The target was a bacterial DUF1971 domain-containing protein. Its binding site combined strands, loops and a short helical stretch, offering both nonpolar side chains and exposed backbone groups.

Target sequence: MVLPYCSTPIFDEVTLPAALRSEHHTKAGVWGVIRVIEGRLKLTYLDPASEVILTPERSGLVLPEQPHFVEPLGAMRMQVDFYDQQPSL

Starting sequence of the 94-residue minibinder: NNHIKNLVVIELKKEGAMIVVDGKRSEEVKDKIARKLKALGFPLQITVPYDYHLILIKLRKDFLRKNLELVKEKLREVLEEEGIDASFLVREVQ

Here is the predicted structure of the unmutated complex.
Amino acid sequence: MVLPYCSTPIFDEVTLPAALRSEHHTKAGVWGVIRVIEGRLKLTYLDPASEVILTPERSGLVLPEQPHFVEPLGAMRMQVDFYDQQPSL
Amino acid sequence: NNHIKNLVVIELKKEGAMIVVDGKRSEEVKDKIARKLKALGFPLQITVPYDYHLILIKLRKDFLRKNLELVKEKLREVLEEEGIDASFLVREVQ
């Protein structure tokens, strides 16, 4: 089982940093897994443009350097796990 | 609400504090924080997983609990030197 090397604190719709709500990307060699603990979070990828609604049953994968941002859809709690190799989903 | 705010989240019972800074200076701020905390003898790991944003600091939970106000003070010193206005959120997690 692949384990994350680091994770964010748990954020809610108030504490989710502005930097994550606008375009950003992980470093080369860094994957992210966006986990929703409760509620809903919209994940938008920018290149190519697409979106997915994340829930406790559906995590979001971010590839290294893949531009994206997230938006809370109401009250929610979430966390990002970072990996230095491709995570197992 | 329509301002980007920098945020320091310190979670007691976990290893670490997380600092959200304007992305263009994350690596420089990371290095300054590392120097200040290492000078105090704290074992730590510090990383910037996005190119420009979020500095994640992992401190042993025993050190963080015993030294919370000192850690906050040192983080505040670096952020003030860099002209970064940040809010602090300290919370107990399970």

All structures and outcomes were computed rather than measured. Each variant was made from, and compared with, the best design so far, termed the parent.

Initially, the binder's strands lay against target residues including Cys6, Pro9, Pro17, Leu20 and Phe82, while its loop from Val48 to Asp51 ran alongside target His24 to Lys27.

## Variant 1

Due to p.Val20Ile and p.Arg91Lys, the predicted interaction was undermined. Binder residue 20 still rested on target Pro17, and Lys91, like the arginine, hydrogen-bonded to the backbone of target Ile10. These unchanged contacts did not explain the decline.

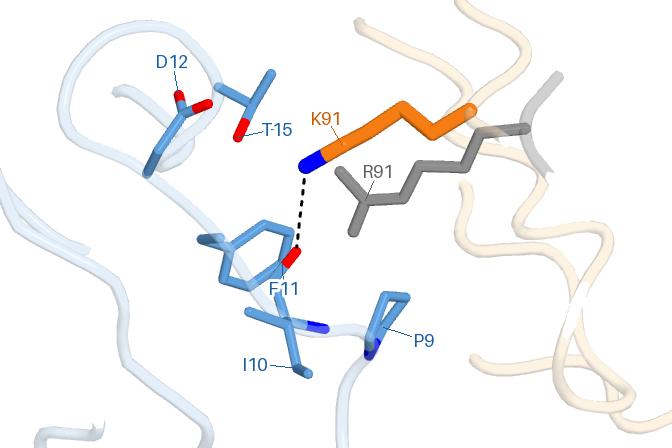
Mutation p.Arg91Lys near target Ile10 and Asp12, with the old side chain gray, the new one orange and target residues blue. Throughout, dashed lines are the polar contacts of just the one model drawn; the text follows the consensus of the predictions, so the two can differ.

## Variant 2

In silico, p.Glu11Asp, p.Glu27Gln and p.Leu54Phe sharply lowered affinity. The binder could not be placed reliably. Shortening Glu11 may have broken its hydrogen bond to target Ile10, neutral glutamine could not retain the salt bridge to target Lys27, and phenylalanine may have crowded target Leu20.

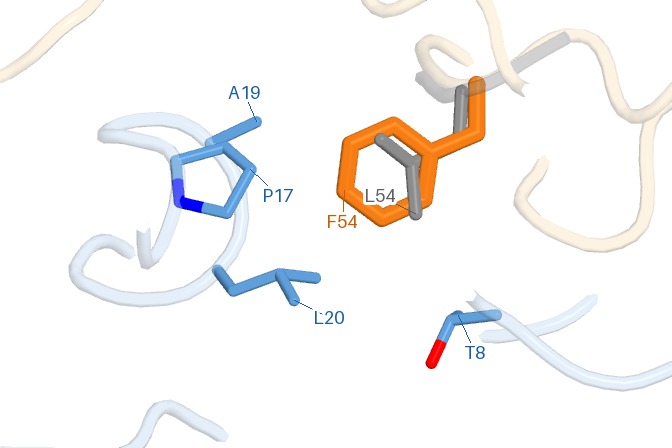
Mutation p.Leu54Phe near target Pro17, Ala19 and Leu20.

## Variant 3

Against the parent, the variant with p.Ile4Asn, p.Thr47Val and p.Leu56Asn was predicted to be far weaker. No dependable pose emerged. The original residues had contacted target Ala18, Tyr5 and Cys6, and Cys6 and Phe82, respectively. Polar asparagine plausibly suited the nonpolar partners poorly.

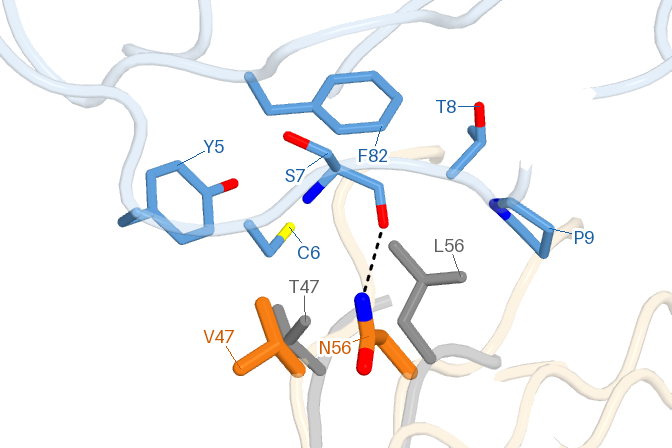
Mutations p.Leu56Asn and p.Thr47Val near target Tyr5, Cys6 and Phe82.

## Variant 4

With p.Pro49Ala, p.Tyr50Pro and p.His53Ile in place, the modelled binder greatly underperformed the parent. Its position became uncertain. Binder Tyr50 had spanned target Leu20, His24, His25, Thr26 and Phe82, a surface proline could hardly cover. The changes at Pro49, formerly against target Phe82, and His53, against target Ala19, may also have contributed.

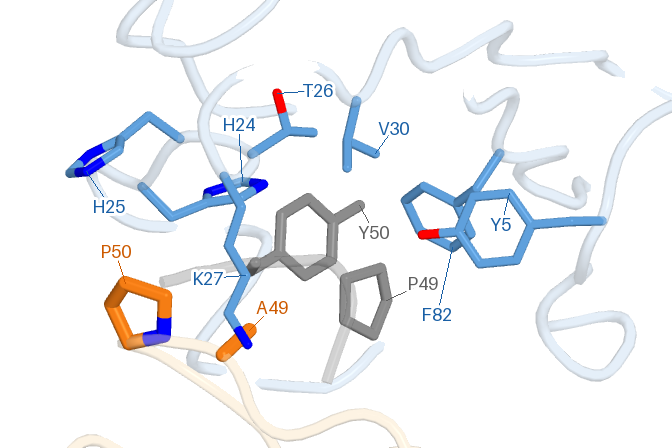
Mutations p.Tyr50Pro and p.Pro49Ala near target His24 to Lys27 and Phe82.

## Variant 5

Predicted binding under p.Val48Trp, p.Tyr52Asn and p.Leu54Ala was severely impaired. Trp48 only grazed target Lys27, which lost both its hydrogen bond with residue 48 and its salt bridge with binder Glu27. Ala54 no longer reached target Leu20, and binder residues 50 and 52 lost touch with target His25. Excess bulk in the loop and too little on the strand offered a plausible explanation.

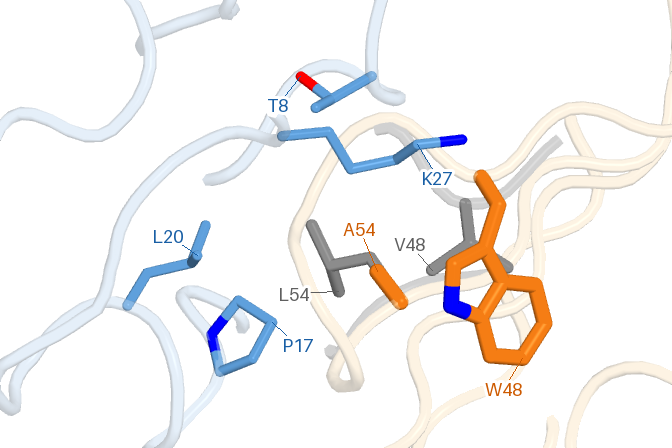
Mutations p.Val48Trp and p.Leu54Ala near target Leu20 and Lys27.

## Variant 6

For computed binding, p.Glu11Tyr with p.Val20Trp was harmful. Tyr11 stayed on target Pro9 but gave up the hydrogen bond to Ile10. Trp20 extended beyond target Pro17 to Ala19 and Leu20, perhaps displacing binder Leu54, which left Leu20. Binder Val9 and Tyr50 also parted from target Pro9 and His25, respectively.

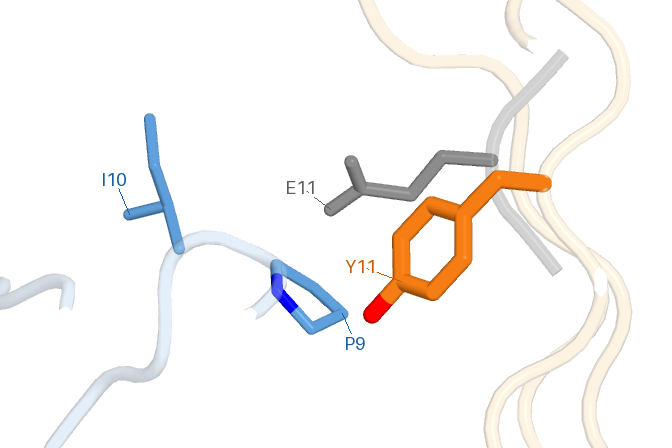
Mutation p.Glu11Tyr beside target Pro9 and Ile10.

## Variant 7

Due to p.Leu54Ile and p.Leu56Phe, the modelled interaction was weakened. Ile54 met target Pro17 and Ala19 as well as Leu20, while Phe56 kept target Phe82 and exchanged Cys6 for Thr8. Binder Tyr50 lost target His25, suggesting that the new packing disturbed the adjacent loop.

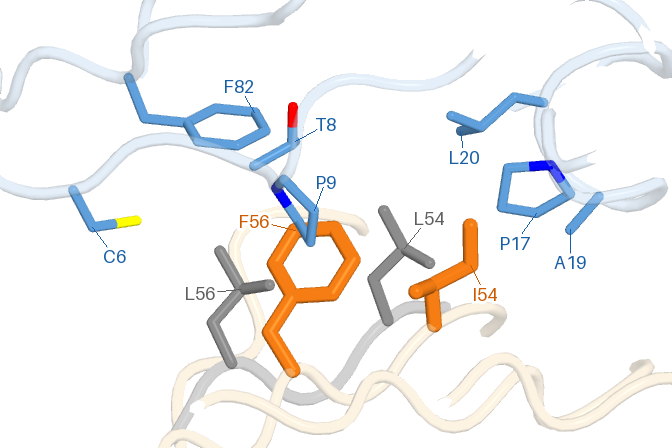
Mutations p.Leu56Phe and p.Leu54Ile near target Thr8, Leu20 and Phe82.

## Variant 8

In silico, p.Val9Asp and p.Leu54Tyr greatly reduced affinity. The complex had no trustworthy arrangement. Aspartate put a charge where valine had met target Pro9, and tyrosine a large ring where leucine had met target Leu20. Either could have spoiled nonpolar packing.

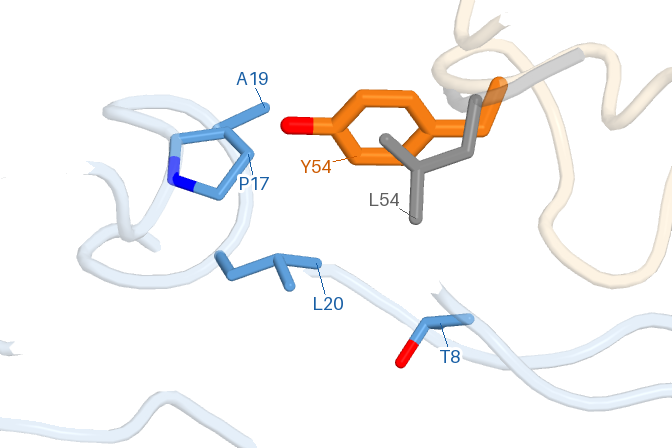
Mutation p.Leu54Tyr near target Pro17, Ala19 and Leu20.

## Variant 9

Relative to the parent, p.Lys38Glu, p.Val48Ile and p.Pro49Leu gave much weaker predicted binding. Leu49 still touched target Phe82, but both mutated loop residues lost their backbone hydrogen bonds to target Lys27, possibly because proline had shaped the loop. Binder Glu11 lost its hydrogen bond and Leu56 its packing. New contacts from binder Asp22 to target Pro17 and Ala18 did not compensate, and residue 38 remained outside the interface.

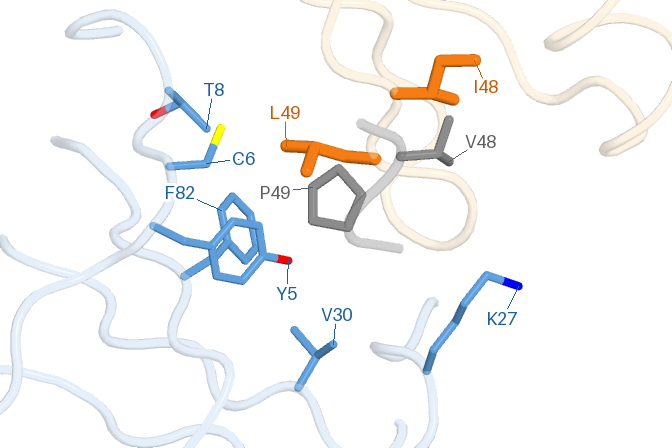
Mutations p.Pro49Leu and p.Val48Ile near target Lys27 and Phe82.

## Variant 10

Carrying p.Ile4Tyr, p.Leu89Gly and p.Arg91Tyr, the binder underperformed the parent in the predictions. Residue 4 left target Ala18, and residue 89 lost a marginal contact with target Thr15. Tyr91 lay against target Pro9 and Phe11, but neither it nor binder Glu11 hydrogen-bonded to target Ile10. Packing gained here and elsewhere apparently failed to offset these losses.

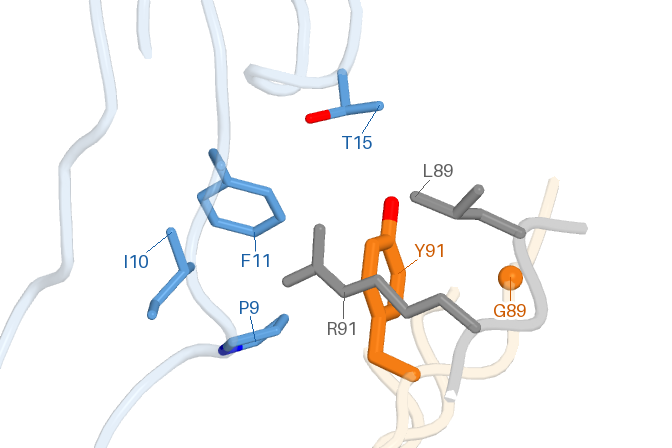
Mutations p.Arg91Tyr and p.Leu89Gly near target Pro9 to Phe11 and Thr15.

## Variant 11

Modelled binding under p.Lys30Met, p.Val48Ile and p.Pro49Leu was impaired. The binder shifted, with residue 49 moving from target Phe82 to Thr8 and the hydrogen bonds to target Lys27 and from binder Glu11 again disappearing. New bonds to target Ala18 and Glu23 did not make up the difference. Residue 30 had no lasting contact before or after, which pointed towards the loop mutations.

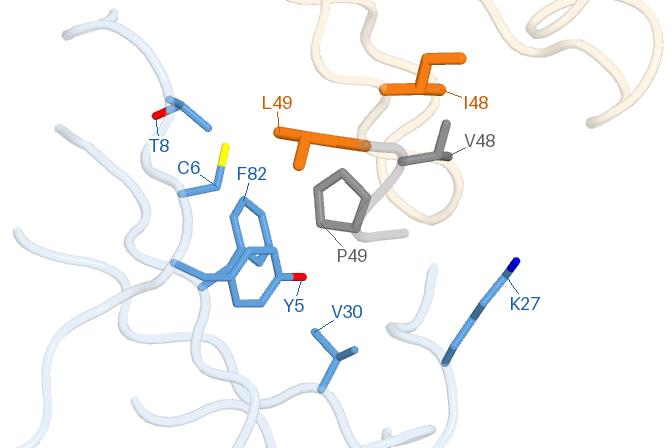
Mutations p.Pro49Leu and p.Val48Ile near target Thr8, Lys27 and Phe82.

## Variant 12

For predicted binding, the combination of p.Glu15Asp, p.Val48Ile and p.Leu56Phe was beneficial, and this variant became the parent. Phe56 retained target Cys6 and Phe82 and added Thr8, plausibly covering this patch more fully. Residue 15 stayed off the interface, and binder Glu11 lost its bond to target Ile10.

Beside binder Pro49, Ile48 preserved the packing and hydrogen bond with target Lys27. The earlier setbacks involving Ile48 or Phe56 thus probably reflected the accompanying mutations, notably at positions 49 and 54.

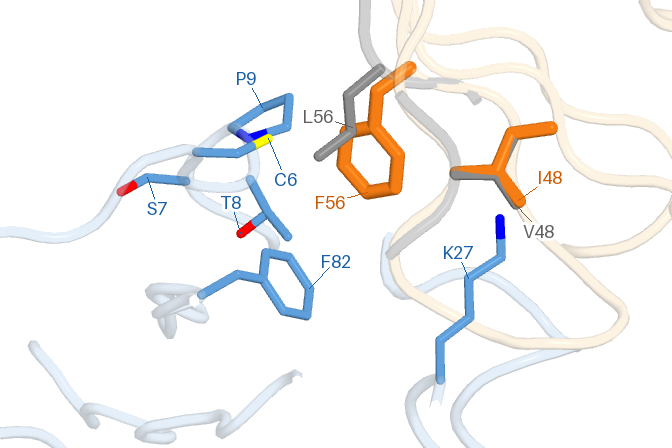
Mutations p.Leu56Phe and p.Val48Ile near target Cys6, Thr8, Lys27 and Phe82.

## Variant 13

Due to p.Pro49Lys, p.Phe56Leu and p.Leu79Phe, the computed interaction was badly undermined. No convincing binding mode remained. A flexible, charged lysine replaced proline beside target Phe82, and the ring that had reached target Thr8 was removed. Binder Leu79 had lacked stable target contacts, so any effect there was probably indirect.

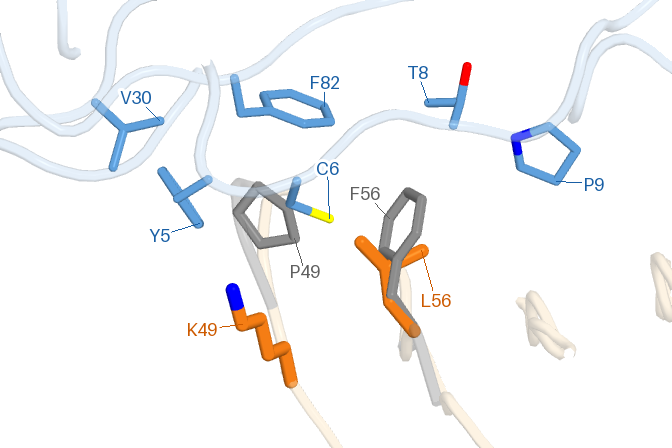
Mutations p.Pro49Lys and p.Phe56Leu near target Cys6, Thr8 and Phe82.

## Variant 14

In silico, p.Glu11Leu, p.Asp22Leu and p.Arg25Gly lowered affinity substantially. Leu11 stayed against target Pro9, but Leu22 lost aspartate's hydrogen bond to the backbone of target Ala18. The binder moved, gaining some contacts while its Val9 and Met18 left target Pro9. Gly25, outside the interface, may have loosened its loop.

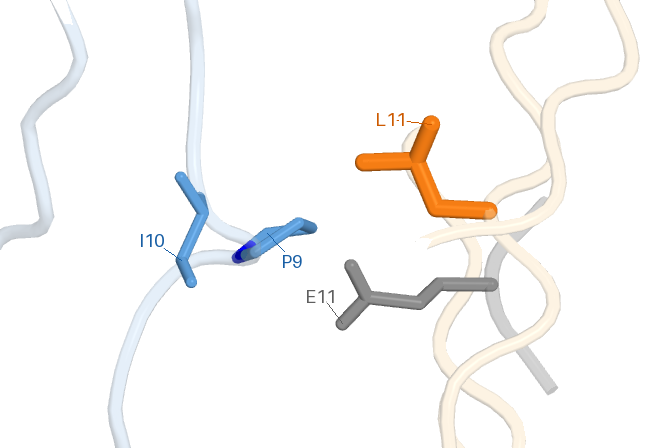
Mutation p.Glu11Leu beside target Pro9 and Ile10.

## Variant 15

Compared with the parent, the variant bearing p.Gly23Pro and p.Ala39Gly was predicted to bind far more weakly. Its placement was unresolved, although neither original residue had steadily touched the target. Contacts therefore offered no explanation, but proline may have strained the binder's loop, or glycine destabilized its first helix.

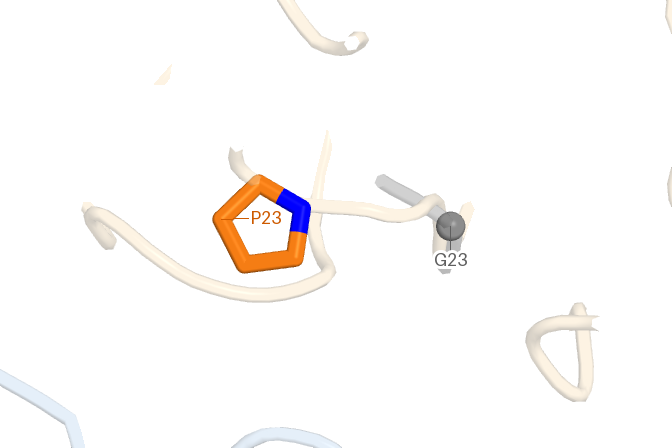
Mutation p.Gly23Pro, with no target residue close enough to be drawn.

## Variant 16

With p.Ile4Ser, p.Leu54Tyr and p.Phe56Ile in place, the modelled binder fell far short of the parent. No reliable complex was obtained. In the parent, Ile4 had touched target Val14, Leu54 target Pro17 and Leu20, and Phe56 target Cys6, Thr8 and Phe82. Altered size or polarity could have disrupted any of these patches.

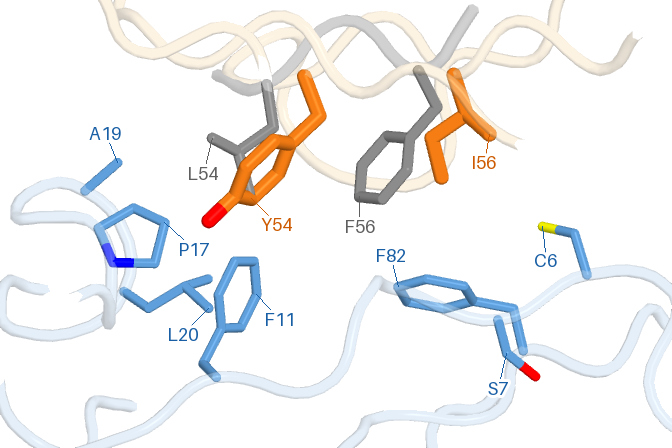
Mutations p.Leu54Tyr and p.Phe56Ile near target Cys6, Pro17, Leu20 and Phe82.

## Variant 17

Predicted binding under p.Gly16Tyr and p.Leu37Ile was improved, and both were retained. Where glycine had made no lasting contact, Tyr16 hydrogen-bonded to the backbone of target Ser7. Binder Lys13 gained packing against Ser7, binder Val9 reached target Phe11, and binder Glu11 recovered its bond to target Ile10. Residue 37 remained outside the interface, although the two mutations were not tested separately.

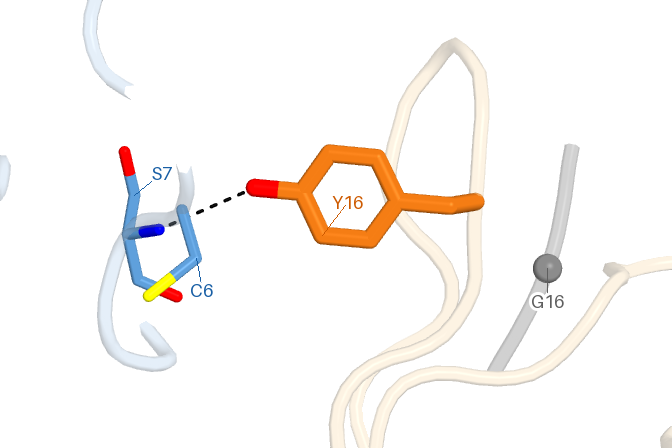
Mutation p.Gly16Tyr beside target Cys6 and Ser7.

## Interface requirements

Variant 17 was the best design, with predicted binding far better than that of the start. It carried p.Glu15Asp, p.Gly16Tyr, p.Leu37Ile, p.Val48Ile and p.Leu56Phe.

Final sequence: NNHIKNLVVIELKKDYAMIVVDGKRSEEVKDKIARKIKALGFPLQITIPYDYHLIFIKLRKDFLRKNLELVKEKLREVLEEEGIDASFLVREVQ

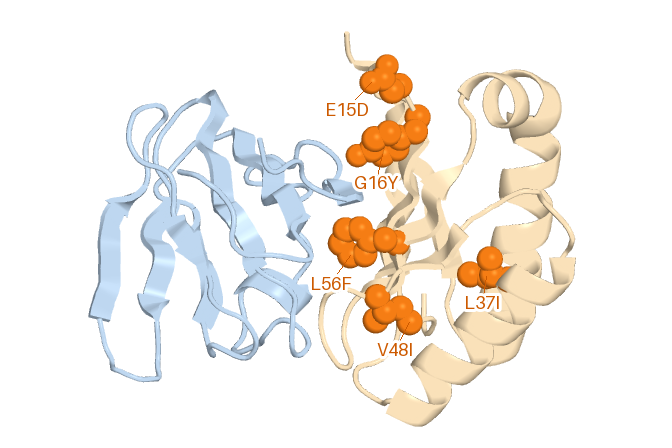
The final complex, with the target pale blue, the binder pale orange and side chains differing from the start as orange spheres.

Because mutations came in groups, individual preferences remained inferences. The predictions favored a binder loop that hydrogen-bonded to target His25 and Lys27, with isoleucine or valine at 48, rigid Pro49, broadly packing aromatic Tyr50 and polar Asp51. Beside it, they favored aliphatic Leu54 against target Leu20 and aromatic Phe56 against target Thr8 and Phe82. Along target Ser7 to Phe11, the preferred binder combined nonpolar packing by Val9, Met18 and Val20 with hydrogen bonds from Glu11, Lys13, Tyr16 and Arg91 to the target backbone.

The predictions disfavored combinations that replaced binder Pro49, Tyr50, Leu54, Glu11 or Arg91, put tryptophan at 20 or 48, introduced polar side chains at 9 or 56, or risked the binder's fold with new prolines or glycines.